# Reading a nanobody interface with an NlpE-like protein

The target is an NlpE-like protein from Pontibacter, possibly a single domain of it. Its site combines a helical patch (E65, A68, A69, F70), strand residues (W38, L76 and I107 through K112) and loop residues, including E41, D67 and K71 through E73.

Target sequence: MKNLLYTTILILMSTLAFSGCQNNADSNEETAEATLIWSGEYMVDGCGFEVEIDGKRFKPENENEIDAAFKVEGELPVIITYEKLGRQLDIRCGLSTQSRAMDAIRIITVKKRT

The binder is a 124-residue nanobody whose starting design cannot be placed on the target with confidence.

Starting sequence: QVQLVESGGGLVQAGDSLTLSCAASGRIDSNIVLGWFRQHPGKEREFVASIYVANGSTYYADSVKGRFTISRDDVKNMVYLQMNSLKPEDTAVYYCAAISLDLVYLGGSKWDYWGQGTQVTVSS

Predicted starting complex, target first:
């Protein structure tokens, strides 16, 4: 049943590509081992979620979509699928007025790695 | 598989305290997060509190912070929700739930295991 549905969808998507500029292919998706960091809620001087990939810190623009189950203290090793957005986000937290500009990502999937 | 059974619900007065219990059985490994959700009449389930088995890390919804406490007895595989300073708006069916962090998540309440629920009613 699923394989037949996927085959039908694939045929329809190829015909829609002629009528649209781009299908919904994930051409700039990357998958990486990363560290998910929960620094607490913004209301209580926390900084929300941040993601460290290869020693570089990123800000997920869609951090509010990450399940509460991931709001655990400490650094959580994860496997992440994401898109780099090509822009920075400056989301300040706590009492700081200093810039916290970080390269932005959009998280597509996240799971804990062991 | 994880099986969850809640108990401890009932009718109480505003300002009272109540402790809910959840007996968890089956495969409870360190990647499991255990928690409580509640469902108000006519509304969707909402997250209340959680505890991460691996390190005991807890997390609470804003509406219950300072009043509710989640805890776990590792030996008995029991999860507790201590509810203090109860208000009429805490009236709901309370569900114990579990999820493995090995699974892929983005948004929403997609927890895999649920109990049958226990009613808590807080009269004014």

Numbering runs sequentially along each chain and follows no antibody scheme. All structures and effects here come from computation, not experiment. Each mutant is made from the best design so far and compared with it.

## The middle of CDR3 and position 57 of CDR2

L103D puts an acid in place of a CDR3 leucine, whose contacts are unknown without a reliable starting model. Would it likely compromise the binder's hold on the target?

Unlikely; the hold is predicted to tighten, and L103D is carried forward. D103 has no lasting contact with the target, so the contacts do not explain the gain. Aspartate may simply suit an exposed position better.

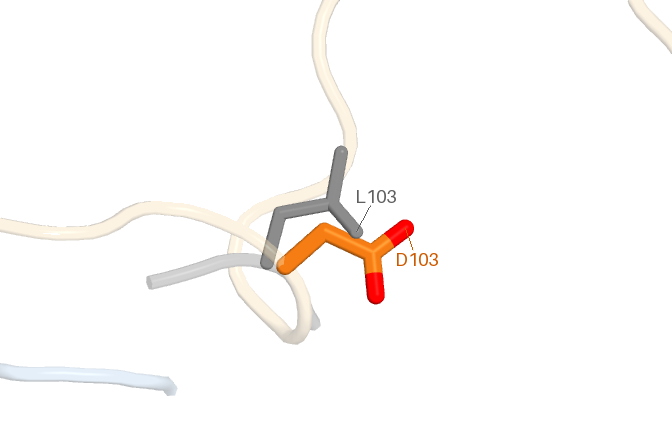
L103D is shown with the old side chain gray and the new one orange; target residues, blue in the close-ups, are too distant to appear here. Dashes in these pictures mark polar contacts in a single prediction; the text counts only contacts that most of the models share.

The binder's L101 packs against the target's A69, F70, L76 and K112, and its backbone hydrogen-bonds to that of K112. Briefly: L101G and binding?

It greatly impairs predicted binding, and the mutant has no dependable pose. Glycine probably leaves this largely hydrophobic patch uncovered while loosening the loop.

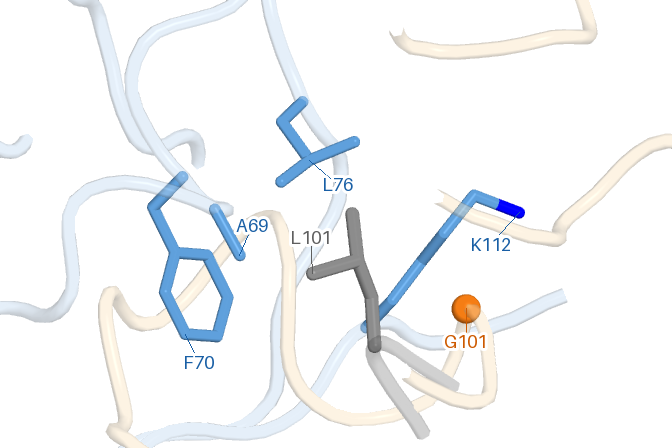
L101G is overlaid on the earlier design's pose, beside target residues A69, F70, L76 and K112.

In CDR2, S57 lies against the target's V72 and E73 and hydrogen-bonds to the E73 backbone. What consequence does S57H have for binding?

Predicted binding becomes weaker, and the binder's placement turns uncertain. A histidine ring may be too bulky to reach the backbone as the short hydroxyl does.

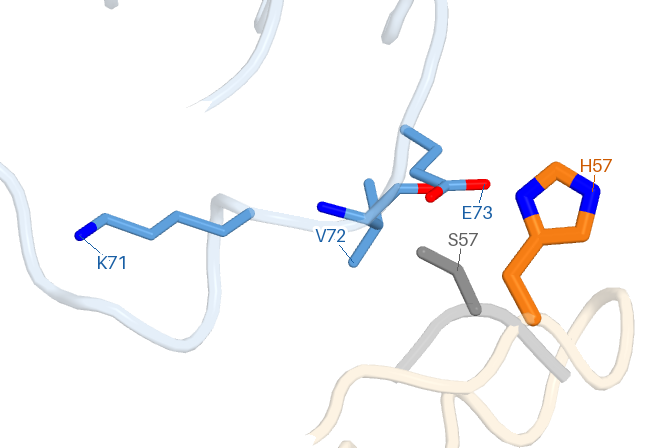
S57H is shown beside target residues K71, V72 and E73.

S57G removes the same serine side chain from beside V72 and E73. Would it leave the binder binding any differently?

Yes, far more weakly in the prediction, again without a settled pose. Together with the histidine mutant, this suggests that the position needs both small size and a group that can hydrogen-bond.

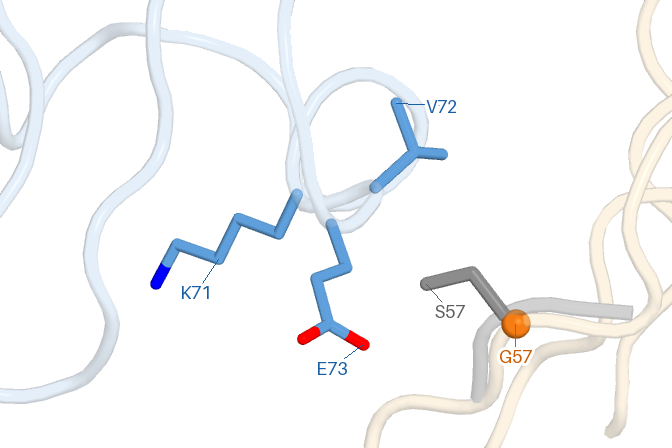
S57G is shown beside target residues K71, V72 and E73.

## Side chains across the CDR loops

I99, near the start of CDR3, only grazes the target's A69. Should one expect the much larger side chain of I99W to boost binding?

No, expect a steep decline. The mutant cannot be placed reliably. Tryptophan may crowd the target's helix or disturb the base of the binder's own loop.

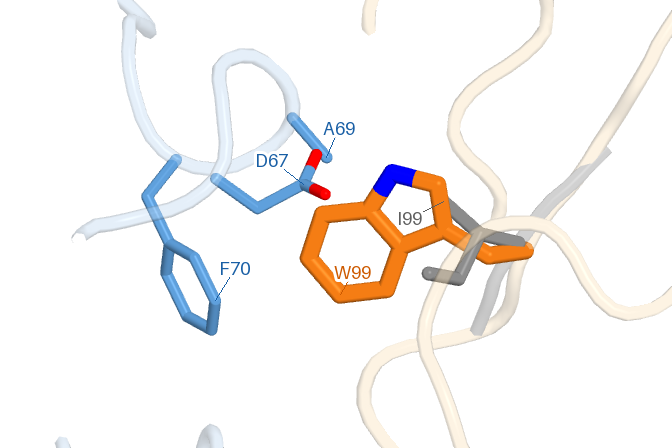
I99W is overlaid on the earlier design's pose, near target residues D67, A69 and F70.

The binder's V104 rests on the target's F70. Relative to the best design so far, is the V104L mutant a tighter or a looser binder?

Much looser, by prediction, with no clear binding arrangement. Although leucine is also hydrophobic, its extra length may not fit this stretch of CDR3.

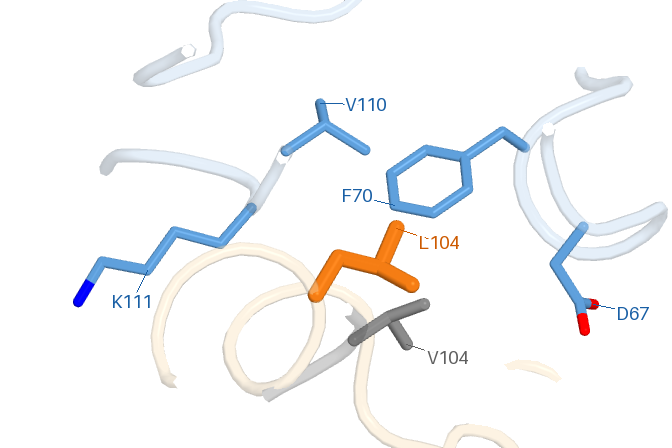
V104L is overlaid on the earlier design's pose, near target residues D67, F70, V110 and K111.

Y52 of CDR2 covers the target's V72 and L76. Would Y52E likely compromise the hold?

Yes, severely, according to the model, which no longer settles on a pose. Glutamate replaces a broad ring with a charge, probably a poor match for these nonpolar side chains and the nearby acid E73.

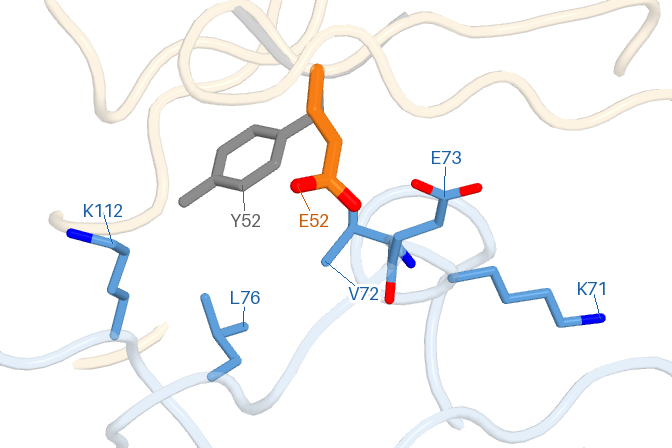
Y52E is overlaid on the earlier design's pose, near target residues V72, E73 and L76.

L101T puts a short, polar side chain where leucine meets the target's A69, F70, L76 and K112. Briefly: L101T and binding?

It sharply impairs predicted binding and leaves the pose unresolved. Threonine, like glycine, could in principle still make the backbone hydrogen bond, so the likely loss in both mutants is leucine's hydrophobic reach.

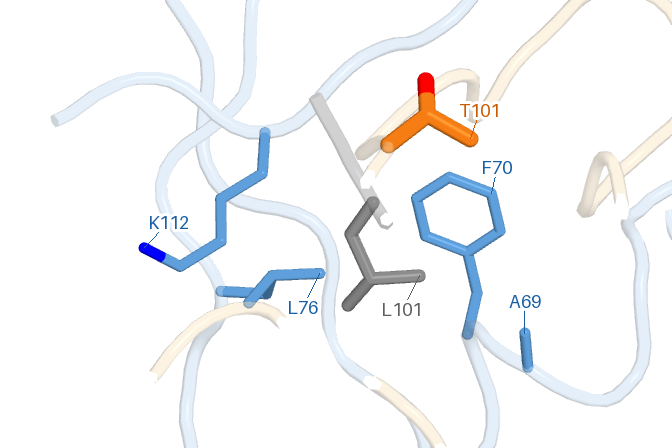
L101T is overlaid on the earlier design's pose, beside target residues A69, F70, L76 and K112.

The binder's D112, late in CDR3, has no consistent contact with the target. What consequence does the charge reversal D112R have?

Computed binding becomes much weaker, and no trustworthy pose remains. Contacts offer no explanation, though the aspartate may help maintain the shape of CDR3.

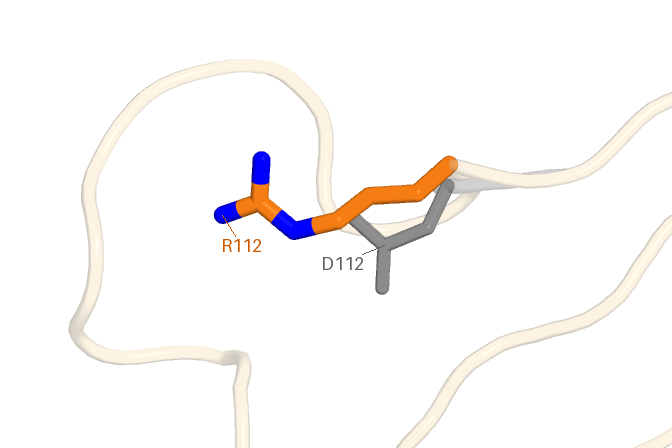
D112R is overlaid on the earlier design's pose, with no target residue close enough to draw.

The binder's Y105 packs against the target's T109. Would removing its hydroxyl with Y105F leave the binder binding any differently?

No, essentially no differently in the prediction, so tyrosine stays. F105 lies on the target's D67 and F70 and pairs backbones with V110. Elsewhere, the binder's N31 and D62 pick up the target's K112 and M43 respectively, while its N55 loses a hydrogen bond to the E73 backbone. The hydroxyl seems dispensable at this stage.

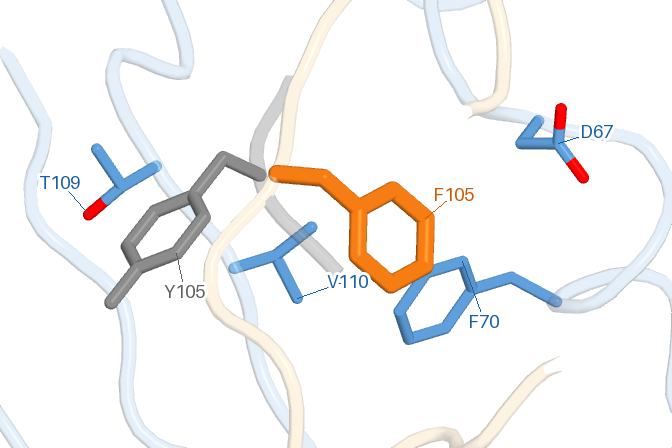
Y105F is shown among target residues D67, F70, T109 and V110.

S30 of CDR1 just brushes the target's K112. Should one expect the added methyl group of S30T to boost binding?

No, expect a decline, along with an uncertain pose. So faint a contact hardly accounts for this; the branched side chain may alter the shape of CDR1.

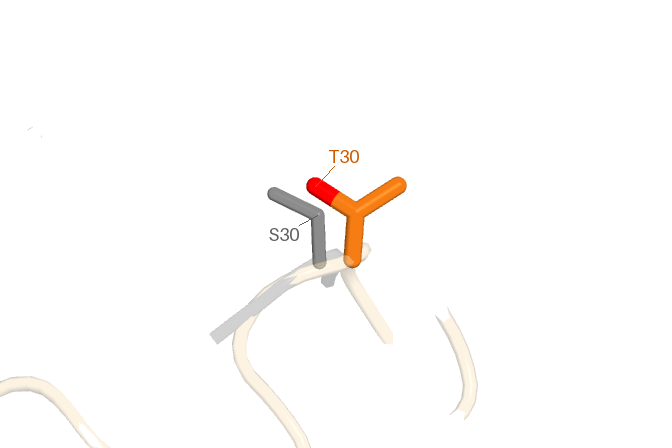
S30T is shown with no target residue close enough to draw.

## CDR3 along the target's strand and helix

The binder's G107 makes only glancing contact with the target's E65. Is the G107V mutant a tighter or a looser binder than the best design so far?

Much tighter, by prediction, and G107V joins L103D. The valine packs against the target's E65, I66, I107 and I108, and pairs backbones with I108. The binder's Y105 gains packing on D67 and V110, and its G108 gains a backbone hydrogen bond with E65. Meanwhile, the binder's L101 leaves L76, and its L106 leaves the target's E65 and I107. Valine favors extended backbones, so it probably both fills a hydrophobic gap and aligns CDR3 with the target's strand.

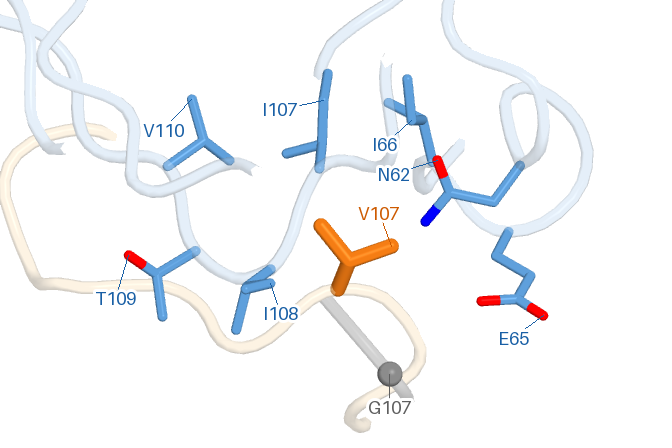
G107V is shown among target residues including E65, I66, I107 and I108.

Y105 now hydrogen-bonds to the target's D67, packs on D67, F70 and V110, and pairs backbones with V110. Would Y105P likely compromise the hold?

Yes, and the predicted loss is large. P105 scarcely reaches V110. The binder's N31, L101 and V104 gain packing elsewhere, but its V104, L106 and V107 lose the target's T109, I108 and I66 respectively. Proline lacks both the aromatic ring and a backbone NH, which probably disrupts pairing along the strand.

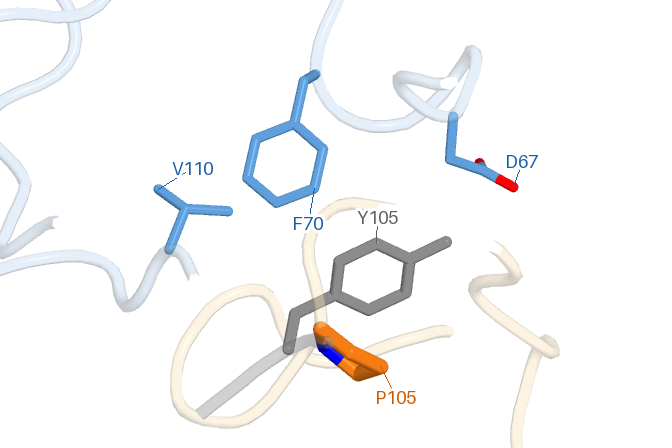
Y105P is shown beside target residues D67, F70 and V110.

The binder's W111 hydrogen-bonds to the target's D67 and packs on D67 and A69. Briefly: W111Y and binding?

It strongly impairs predicted binding, leaving no convincing pose. Tyrosine is also aromatic and can donate a hydrogen bond, but it probably cannot reproduce the indole's breadth or the position of its NH.

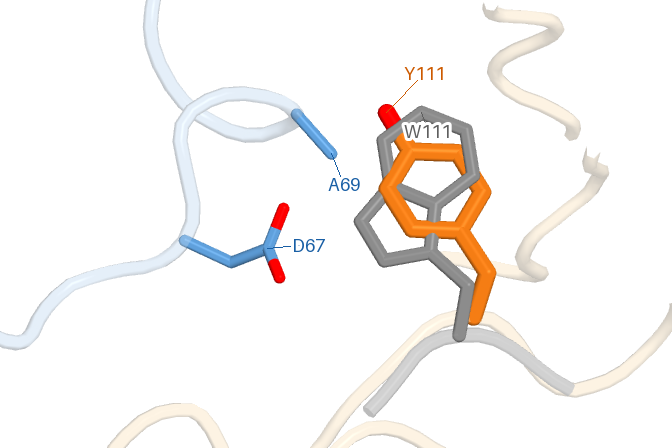
W111Y is shown beside target residues D67 and A69.

The binder's V104 now sits against the target's T109 and K111. What consequence does V104G have for binding?

Predicted binding becomes stronger, and the edit is kept alongside L103D and G107V. G104 only skims the target's V110 and K111. Given the earlier leucine result, this position appears to favor less bulk, perhaps because glycine lets the loop turn more easily.

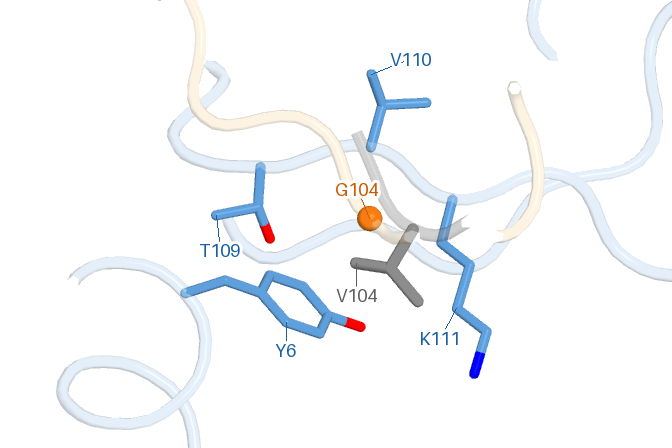
V104G is shown near target residues T109, V110 and K111.

In this design, Y105 packs on the target's D67, F70 and V110 and still pairs backbones with V110. Would Y105D leave the binder binding any differently?

Yes, far more weakly by prediction, and the pose becomes unreliable. Aspartate removes the ring and brings a negative charge near D67. Since phenylalanine was tolerated and proline was not, aromatic packing is the likely requirement.

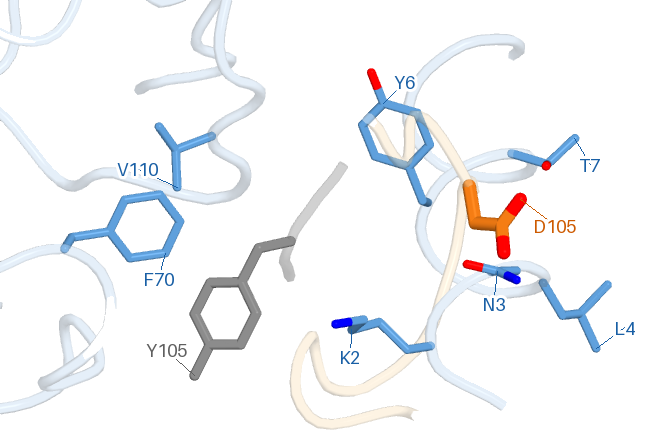
Y105D is overlaid on the earlier design's pose, with target residues including F70 and V110.

The binder's L106 leans on the target's I108. Should one expect L106T to boost binding?

Yes, a boost is predicted, and L106T is carried forward too. T106 touches the target's I108 and T109 only lightly, but the binder's D102 now packs on K112, and its Y105 hydrogen-bonds to the D67 backbone. The benefit may be indirect: threonine suits extended backbones and could help position its neighbors.

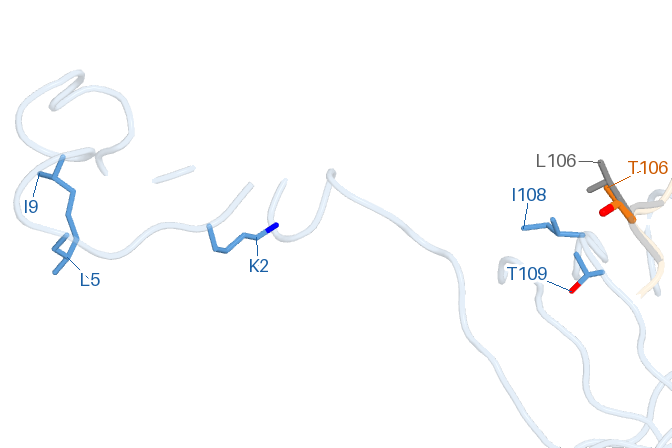
L106T is shown with target residues including I108 and T109.

## Around the target's A68 and A69

Y59 of CDR2 hydrogen-bonds to the target's E41 and K71 and packs on both, as well as on A68. Is the Y59N mutant a tighter or a looser binder than the best design so far?

Much looser, in the model. N59 retains only the packing on K71, and the binder's Y105 loses its bond to the D67 backbone. Asparagine is polar but probably too short to span these partners.

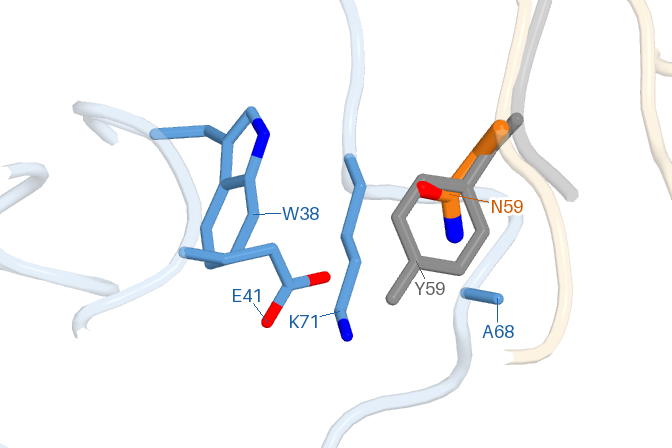
Y59N is shown among target residues W38, E41, A68 and K71.

The binder's I99 still just grazes the target's A69. Would trimming it with I99V likely compromise the hold?

Yes, the hold is predicted to weaken. V99 grazes A69 too. The binder's S30 and Y52 gain hydrogen bonds to the target's K112, while Y105 loses its bond to the D67 backbone. These shifts do not clearly explain the decline, but with tryptophan also disfavored, isoleucine may be the size that supports CDR3.

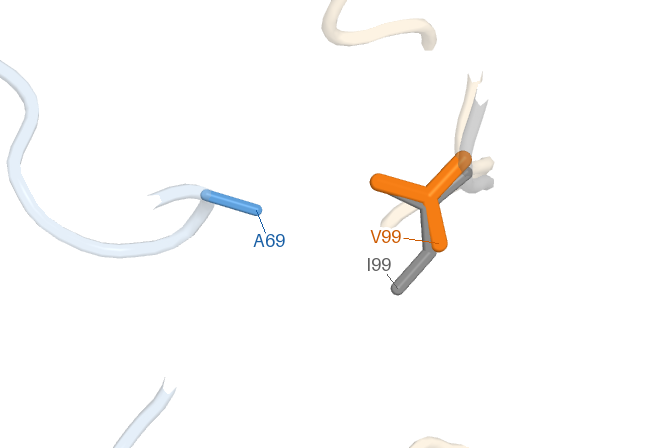
I99V is shown beside target residue A69.

## The resulting design and what the target wants

The best design overall carries L103D, V104G, L106T and G107V. Its predicted binding is far better than that of the start, and its interface is modelled with confidence.

Final sequence: QVQLVESGGGLVQAGDSLTLSCAASGRIDSNIVLGWFRQHPGKEREFVASIYVANGSTYYADSVKGRFTISRDDVKNMVYLQMNSLKPEDTAVYYCAAISLDDGYTVGSKWDYWGQGTQVTVSS

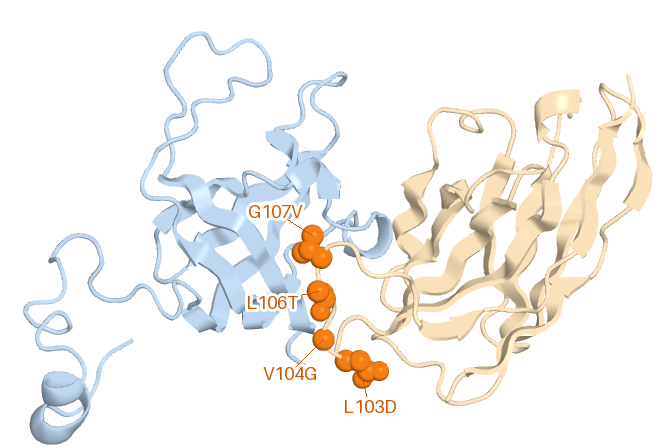
The final complex shows the target in pale blue and the binder in pale orange, with side chains that differ from the start as orange spheres.

The predictions favor a CDR3 that pairs its backbone with the target's strand, joining binder positions 101, 105 and 107 to the target's K112, V110 and I108 respectively. These positions also need suitable side chains: leucine at 101 and an aromatic ring at 105 to cover F70, and valine at 107 against the target's E65 and I107. Between them, aspartate at 103, glycine at 104 and threonine at 106 are preferred to the original hydrophobic residues, despite little direct contact.

Around this core, the models favor the binder's W111 against D67 and A69, Y52 over V72, S57 bonding to the E73 backbone, and Y59 reaching E41 and K71. They disfavor shrinking these anchors, placing acids at 52 or 105, putting proline at 105, and adding bulk at 57 or 104. The binder's S30, I99 and D112 are also best left alone, since changing them weakens predicted binding even though they hardly meet the target.